Designing a minibinder against a bacterial SCP orthologue domain

Our target is a bacterial protein containing an SCP orthologue domain, and the chain we use may be just one domain of it.

Target sequence: MAKKIRVDEGRAALDAVRAAAAASTRASRTDLATAVRYLLQLLVEKAPGNSVEMRVPPFGAAQVIEGPRHTRGTPPNVVETDPDTWIAVATGAEHWTDAASAGRIRASGTRSDLSDLLPLRP

The site spans a set of strands, their neighbouring loops and a helix. Facing it is a minibinder of 81 residues.

Starting design: EMIVTLLSNNKAKVEFDDETIVVEYEEEKFPFAENYVSVTFEADGERYILIFERDEDGDISKLVSAFNADGEEVDAEFVRQ

This is the structural model for those sequences.
């Protein structure tokens, strides 16, 4: 059964990731995964839909943004980031456009610019 | 729990509790995470995205995580054919 991540659980994971970054250490795999998934959950809540697939391997993937569904033979719009980049842009530590210019966001399709939806308010 | 077996011709056997179905899936690589692939399929009207690891021969070897379209983690197991 699929379950939503609770606000207190998501915020605790984000706090742990932030604390690890401040200490120049690695956050645990569990905290990174929870932070990635919680932020994706917030994105889905803010912009529900199935026109863009957001991928943050290996920890998460979700579909977002209302729009026309593609027919067979037409791939959906796809956006991919690494976990650290996703957390940074989703929390506002880095602007989406800066991460994209640095080559840390792979995006296909005209609906793949998420800058207007970010940052999220965790 | 969902149990997934990958079959030939981009098909997968998907077992939910007492129900078994065969679905078509799409396989895609992750350009920023080349050791992983996604396997995406629809079952009972819901879309799932599974992330697998590949071995050095490029073959799918381990299920890492599974999600529904809302990004919620689902409980899943990979069974080799």
């Amino acid at each position: 059964m699929a379950k939503k991540i609770r606000v207190d659980e998501g915020r605790a994971a984000l706090d742990a990731v932030r604390a690890a970054a401040a200490a120049s250490t690695r956050a645990s795999r569990t905290d990174l995964a929870t932070a990635v998934r919680y932020l994706l959950q917030l994105l889905v809540e803010k912009a529900p839909g199935n026109s863009v697939e957001m991928r943050v391997p290996p920890f998460g993937a979700a579909q977002v943004i209302e729009g026309p569904r593609h027919t067979r033979g037409t791939p959906p719009n796809v956006v991919e980031t690494d976990p650290d980049t996703w957390i940074a842009v989703a929390t506002g530590a880095e602007h989406w456009t800066d991460a994209a210019s640095a080559g840390r966001i792979r995006a296909s399709g005209t609906r793949s610019d998420l800058s207007d939806l970010l940052p999220l308010r965790p | 729990e969902m149990i997934v077996t990958l079959l030939s011709n981009n098909k997968a056997k998907v077992e939910f509790d007492d129900e078994t179905i065969v679905v078509e899936y799409e396989e895609e690589k992750f350009p920023f995470a080349e050791n992983y692939v996604s396997v995406t399929f629809e079952a009972d009207g819901e879309r799932y995205i599974l992330i697998f690891e590949r071995d050095e021969d490029g073959d799918i070897s381990k299920l890492v995580s599974a999600f529904n379209a809302d990004g919620e983690e689902v409980d899943a197991e990979f069974v080799r054919q």

At the outset, binder strands lie across target P58 to A61, while the binder loop from F30 to A33 rests against target P57, E80 and R106. Binder E28, R47 and E73 form salt bridges with target R55, E53 and R37, respectively. Every structure here, and every gain, loss or unchanged result, is calculated rather than measured. Each trial modifies the best design so far, which we call the reference, and replacements always refer to the binder.

We begin with S38->M, which is predicted to improve binding. The serine, on a strand, hardly reaches target R55, whereas methionine packs against it. Arginine has a hydrocarbon stem beneath its charged tip, which plausibly suits a flexible, nonpolar partner. Binder E72 also gains a salt bridge to target K4. M38 enters the reference.

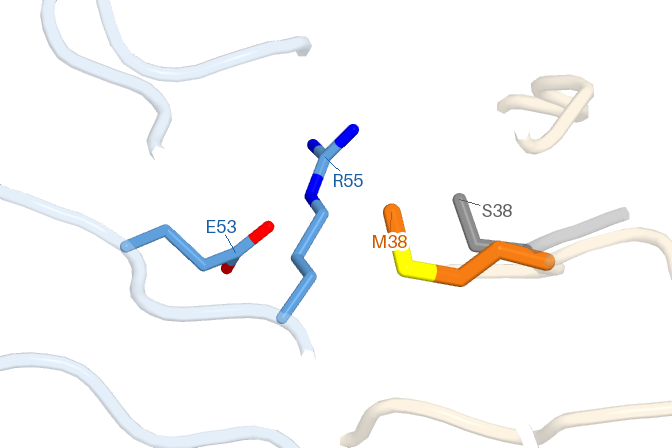
S38->M beside target E53 and R55, with the old side chain gray, the new one orange and target residues blue. Here and below, any dashes link polar atoms that lie close in one sampled model; only those that persist from model to model count as bonds in the text.

Trial 2 pairs S65->K with N68->D, and predicted affinity falls sharply. Strand residue S65 donates a hydrogen bond to the backbone of target P58; lysine loses it and may put positive charge too near target R37. Position 68 makes little contact either way, although we cannot separate the two effects. We keep neither.

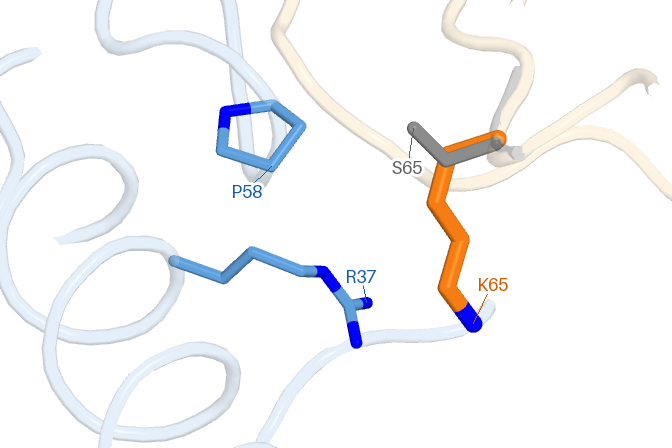
S65->K with target R37 and P58.

With R47->H and F67->L, both on strands, the binder is predicted to bind better. R47 pairs with target E53 but also sits near the like charge of target R55. Histidine gives up the salt bridge, probably relieves that repulsion, and packs on target G73. Leucine trades the phenylalanine's contacts with target R37 and F59 for A61, retaining G60, while binder S65 gains hydrogen bonds to target R37 and the F59 backbone. The pair goes forward together.

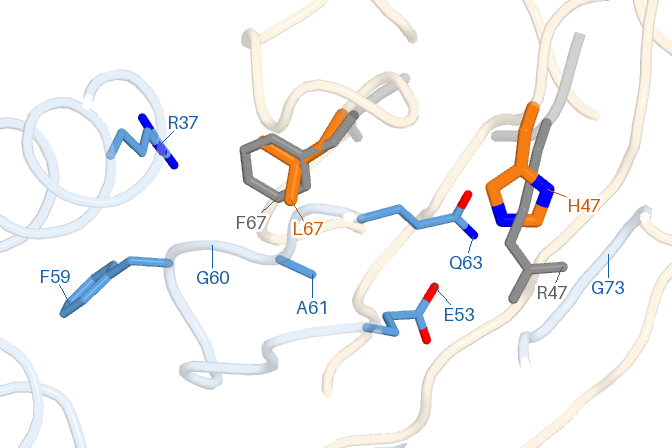
F67->L and R47->H among target R37, E53, F59 to A61 and G73.

Next comes S65->M, and predicted binding is weaker. Methionine packs on target R37 but cannot make the serine's hydrogen bonds, and binder V64 loses touch with target P58. This long side chain apparently offers too little in exchange, so the reference stands.

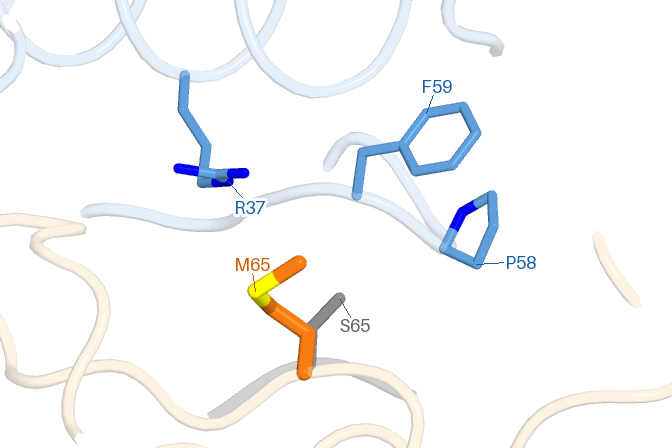
S65->M near target R37, P58 and F59.

In trial 5, E72->Y is predicted to be tolerated, with no clear change. This loop position gives up its salt bridge to target K4, keeps A2 and picks up packing on Q41. The exchange seems about even, and the reference retains glutamate.

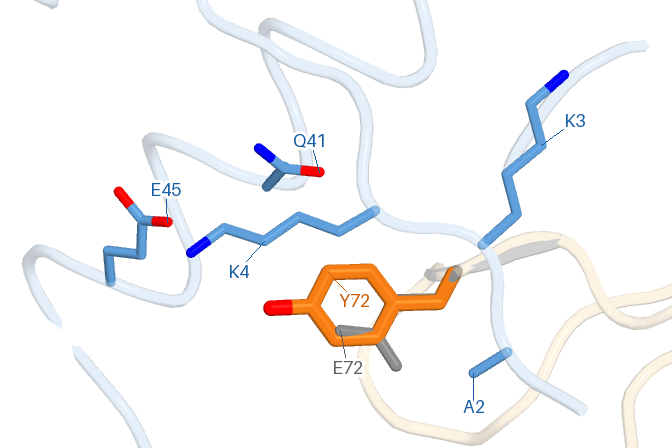
E72->Y with target A2, K4 and Q41.

Trial 6 combines M38->L, S65->V and E72->Y, and is predicted to bind worse. Leucine still packs on target R55, valine swaps the serine's hydrogen bonds for packing on R37, and tyrosine trades the K4 salt bridge for contact with Q41. Since tyrosine alone is neutral, suspicion falls on the other two or on the combination. The set is dropped.

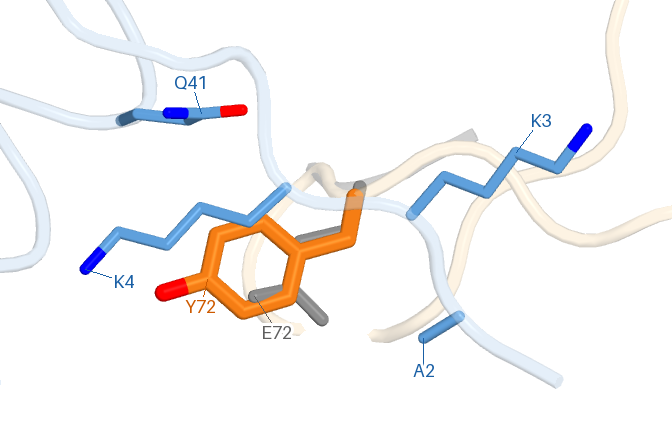
E72->Y beside target A2 to K4 and Q41.

F30->Y together with F32->K is predicted to be severely damaging. In this loop, F32 packs on target E80 and R104 to R106 and forms a backbone hydrogen bond to E80. Lysine only grazes target D82 and R104, and tyrosine at 30 loses target R55. Removing a broad aromatic face and bringing positive charge toward arginines is a likely cause, though not an isolated one. Both phenylalanines stay.

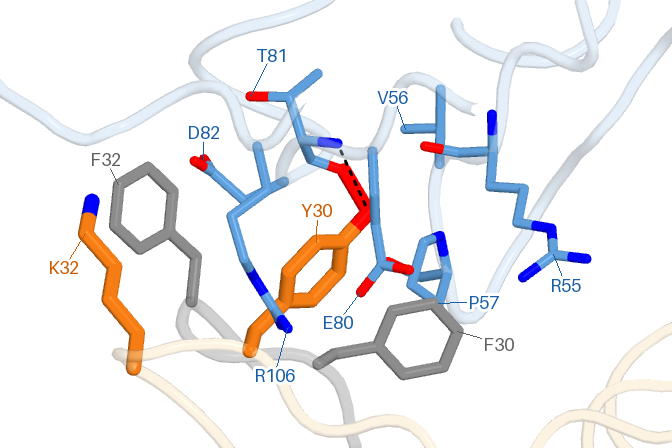
F32->K and F30->Y near target R55, P57, E80 and R106, with the old binder laid onto the new pose.

For A33->R with N68->D, predicted affinity falls. The arginine keeps the alanine's packing on target P57 and adds a hydrogen bond to its backbone, but neighbouring binder F32 loses target I105. Position 68 remains peripheral. Perhaps the larger residue unsettles the loop; we carry neither replacement forward.

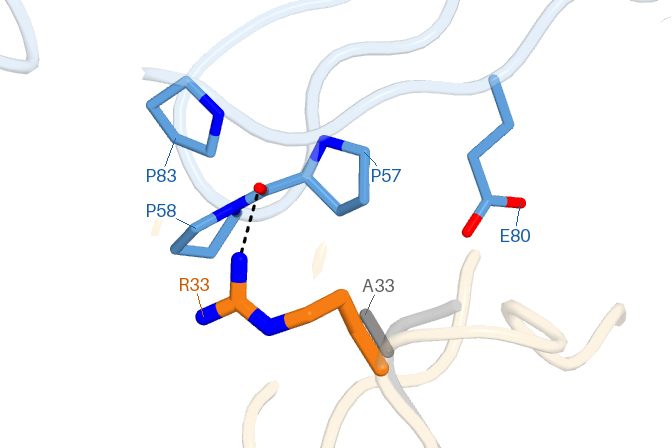
A33->R beside target P57, P58 and E80.

Trial 9 brings together P31->V, S65->V and E72->Y, and is predicted to be advantageous. Proline packs on target R106; valine keeps that contact and adds packing and a backbone hydrogen bond to target E80. Unlike proline, it has a backbone NH to donate. V65 again exchanges hydrogen bonds for packing on target R37, and Y72 exchanges K4 for Q41. Those two also appear in trial 6, so V31, the retention of M38, or both probably make the difference. All three replacements enter the reference.

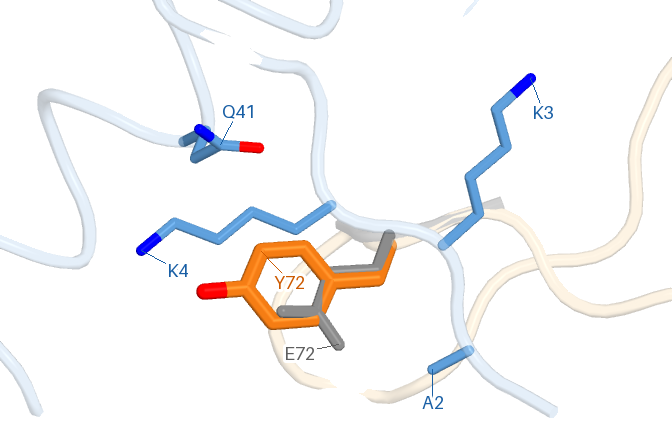
E72->Y against target A2, K3, K4 and Q41.

Y36->P and I51->K are predicted to impair binding greatly. Both original strand residues pack on target P58, and I51 also touches G60. The variant has no reliable modelled placement, so its contacts are unknown. Proline may disrupt the strand, and lysine would put charge on a nonpolar patch. Both are discarded.

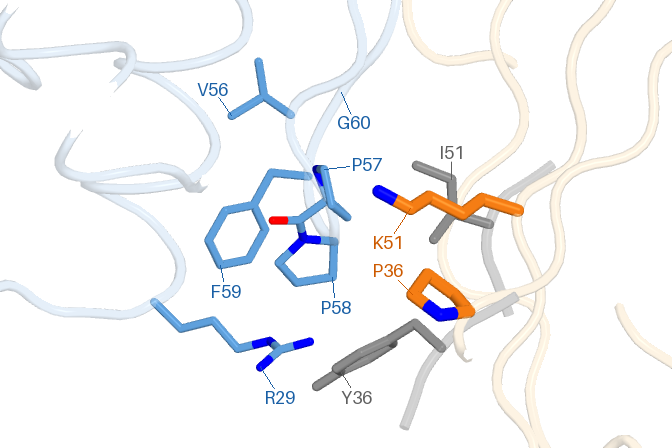
I51->K and Y36->P near target P57 to G60, with the variant laid onto the earlier pose.

With F30->Y and V31->P, predicted binding is much weaker. Proline barely reaches target E80 and R106, and positions 31 and 32 both lose their backbone hydrogen bonds to E80. As in trial 7, Y30 loses target R55 and binder A33 loses target P57. Earlier references accommodate proline, which casts suspicion on the added hydroxyl, though it is never tested alone. The reference holds.

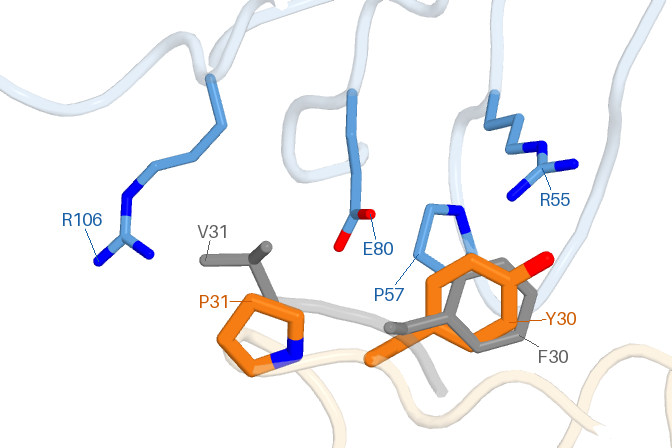
F30->Y and V31->P with target R55, P57, E80 and R106.

Trial 12 makes I49->S, I51->E and A69->L, and predicted affinity falls steeply. The isoleucines cover target A61, P58 and G60, while A69, in a loop, pairs its backbone with that of target Q63. No dependable arrangement emerges for the variant. Polar residues probably suit this nonpolar stretch poorly, and leucine may add crowding. We keep the originals.

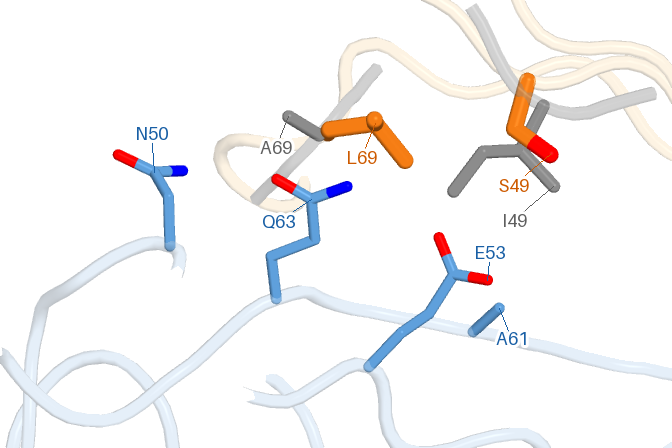
A69->L and I49->S near target E53, A61 and Q63, with the variant laid onto the earlier pose.

The combination E28->D, V65->F and A69->M is predicted to bind far worse. Its position on the target is too uncertain to read. Aspartate may be too short for the salt bridge from E28 to target R55, while the other two add bulk beside target R37 and Q63. None is adopted.

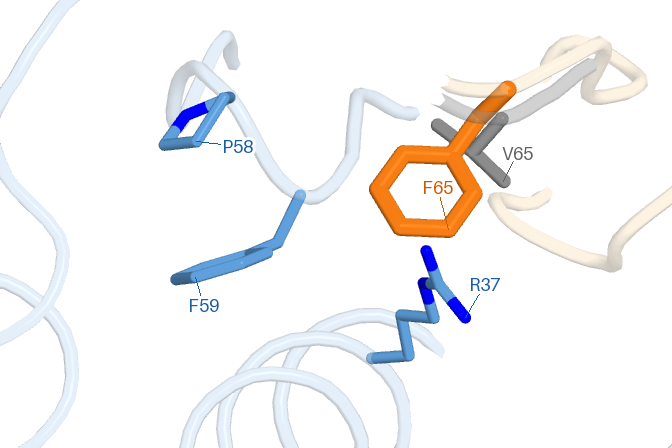
V65->F beside target R37, P58 and F59.

D70->E leaves predicted affinity essentially unchanged. Both acidic residues pack on target V44 from a loop, so the extra methylene seems to add little. Aspartate remains.

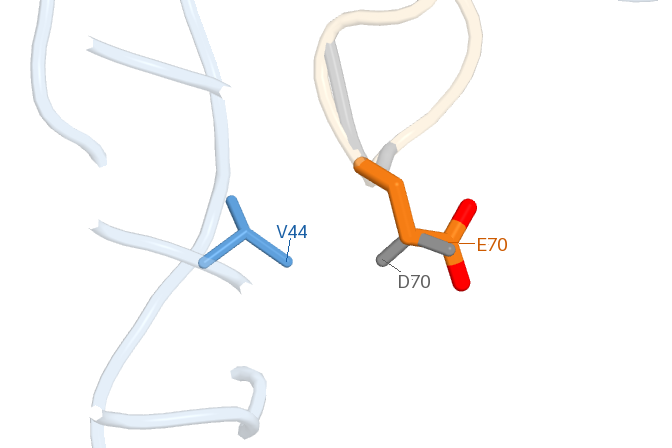
D70->E next to target V44.

Trial 15, E42->D with L67->A, is predicted to impair binding. In the reference, strand residue E42 packs on target R72 and hydrogen-bonds to the G73 backbone, and L67 packs on target G60 and A61. Neither shorter residue keeps a steady contact, suggesting that reach matters at one or both positions. The longer residues stay.

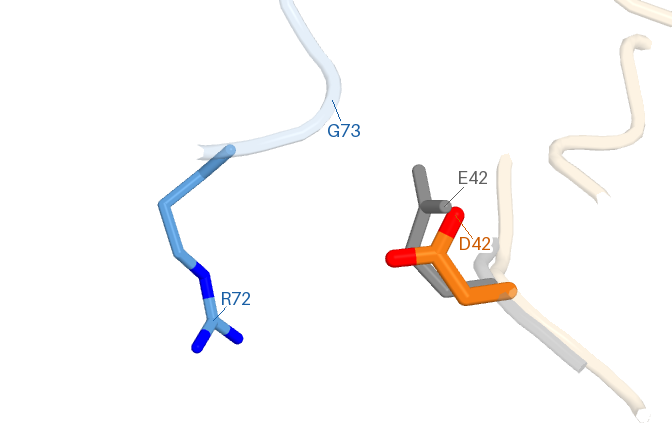
E42->D with target R72 and G73.

Y36->V on its own is predicted to bind worse. Valine still touches target P58, and target R29 gains a salt bridge with binder E53 but also a like-charged neighbour in binder K62. These contacts do not settle the cause; the ring may simply cover the proline better. We retain tyrosine.

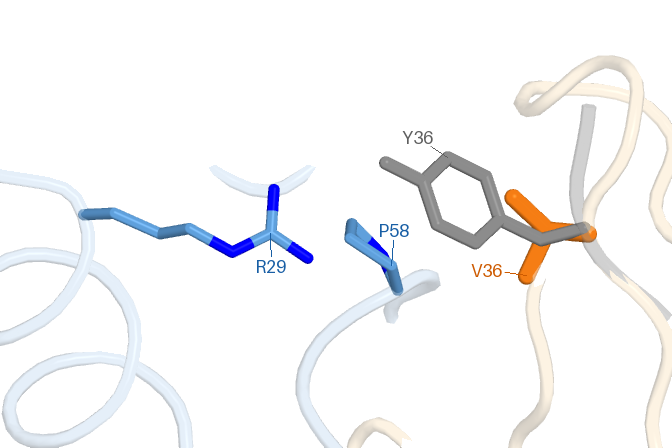
Y36->V near target R29 and P58.

In trial 17, E28->L is predicted to be highly damaging. Leucine cannot form this strand position's salt bridge to target R55, and the complex can no longer be modelled with confidence. Because nothing else changes, this is good evidence that the glutamate matters, probably through that charge pair. It stays.

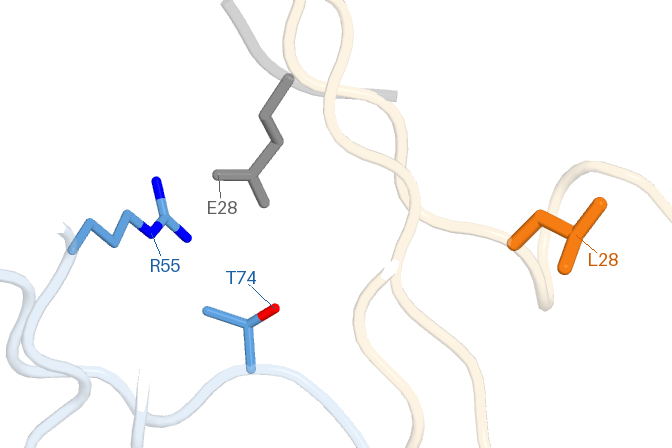
E28->L near target R55 and T74, with the variant laid onto the earlier pose.

For Y36->F with E42->K, predicted binding is far weaker, and no trustworthy placement is found. Phenylalanine keeps the ring that meets target P58 but lacks the hydroxyl. Lysine reverses the charge beside target R72, making repulsion a plausible, unproven explanation. The reference is unchanged.

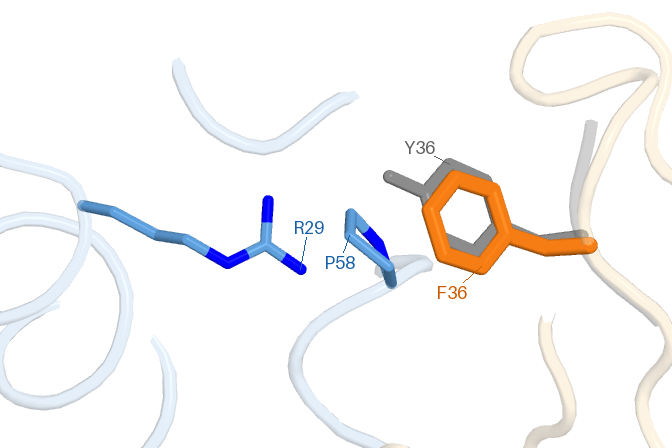
Y36->F with target R29 and P58.

With I49->T, G71->T and E73->D, predicted affinity falls heavily, again without a credible complex. Threonine offers target A61 less nonpolar surface than isoleucine, and may restrict the loop at G71, which scarcely touches the target. E73 pairs its backbone with target K3 and forms a salt bridge to target R37 that aspartate might not reach. None is kept.

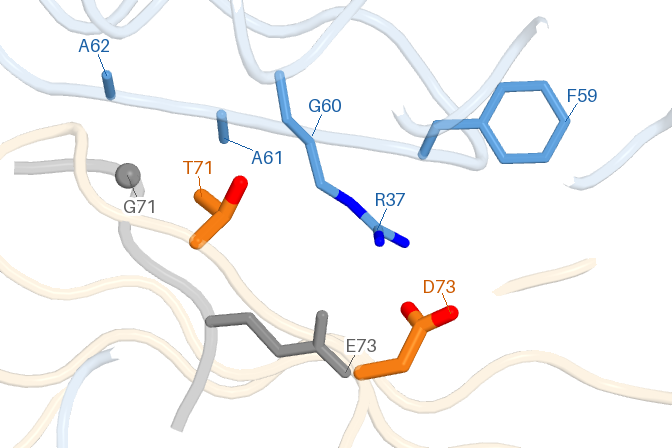
G71->T and E73->D near target R37 and F59 to A62, with the variant laid onto the earlier pose.

The best design overall is therefore that of trial 9, carrying P31->V, S38->M, R47->H, S65->V, F67->L and E72->Y. It is predicted to bind far better than the start, with a confidently modelled interface.

Final design: EMIVTLLSNNKAKVEFDDETIVVEYEEEKFVFAENYVMVTFEADGEHYILIFERDEDGDISKLVVALNADGYEVDAEFVRQ

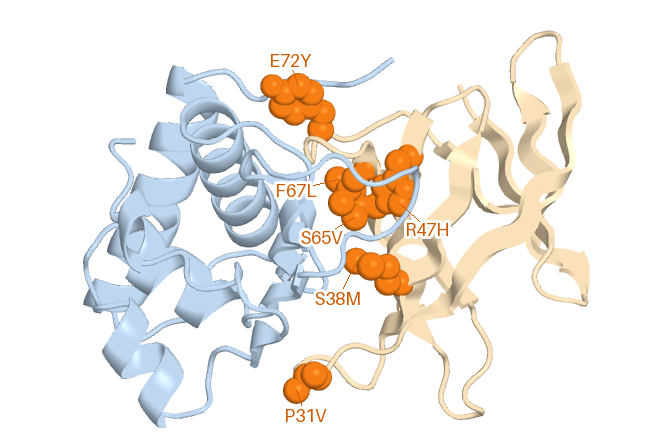
The final complex, with the target pale blue, the binder pale orange and side chains that differ from the start as orange spheres.

So what does this target want? At target R55, the predictions favor glutamate at binder position 28 and methionine at 38, the clearest single-replacement lessons along with tyrosine over valine at 36, against target P58. Evidence from combined replacements favors F30, V31 and F32 around target E80, with nonpolar side chains and backbone hydrogen bonds, and a small A33 beside them. It also favors hydrophobic I49, I51 and L67 over target P58 to A61, histidine at 47, compact residues at 65 and 69, and full-length glutamates at 42 and 73 near target R72 and R37.

Binder positions 70 and 72 allow some latitude. The predictions discourage lysine near the target's arginines, polar residues or proline in the hydrophobic strand patch, long or bulky side chains at 65, and shortening residues that only just reach their partners.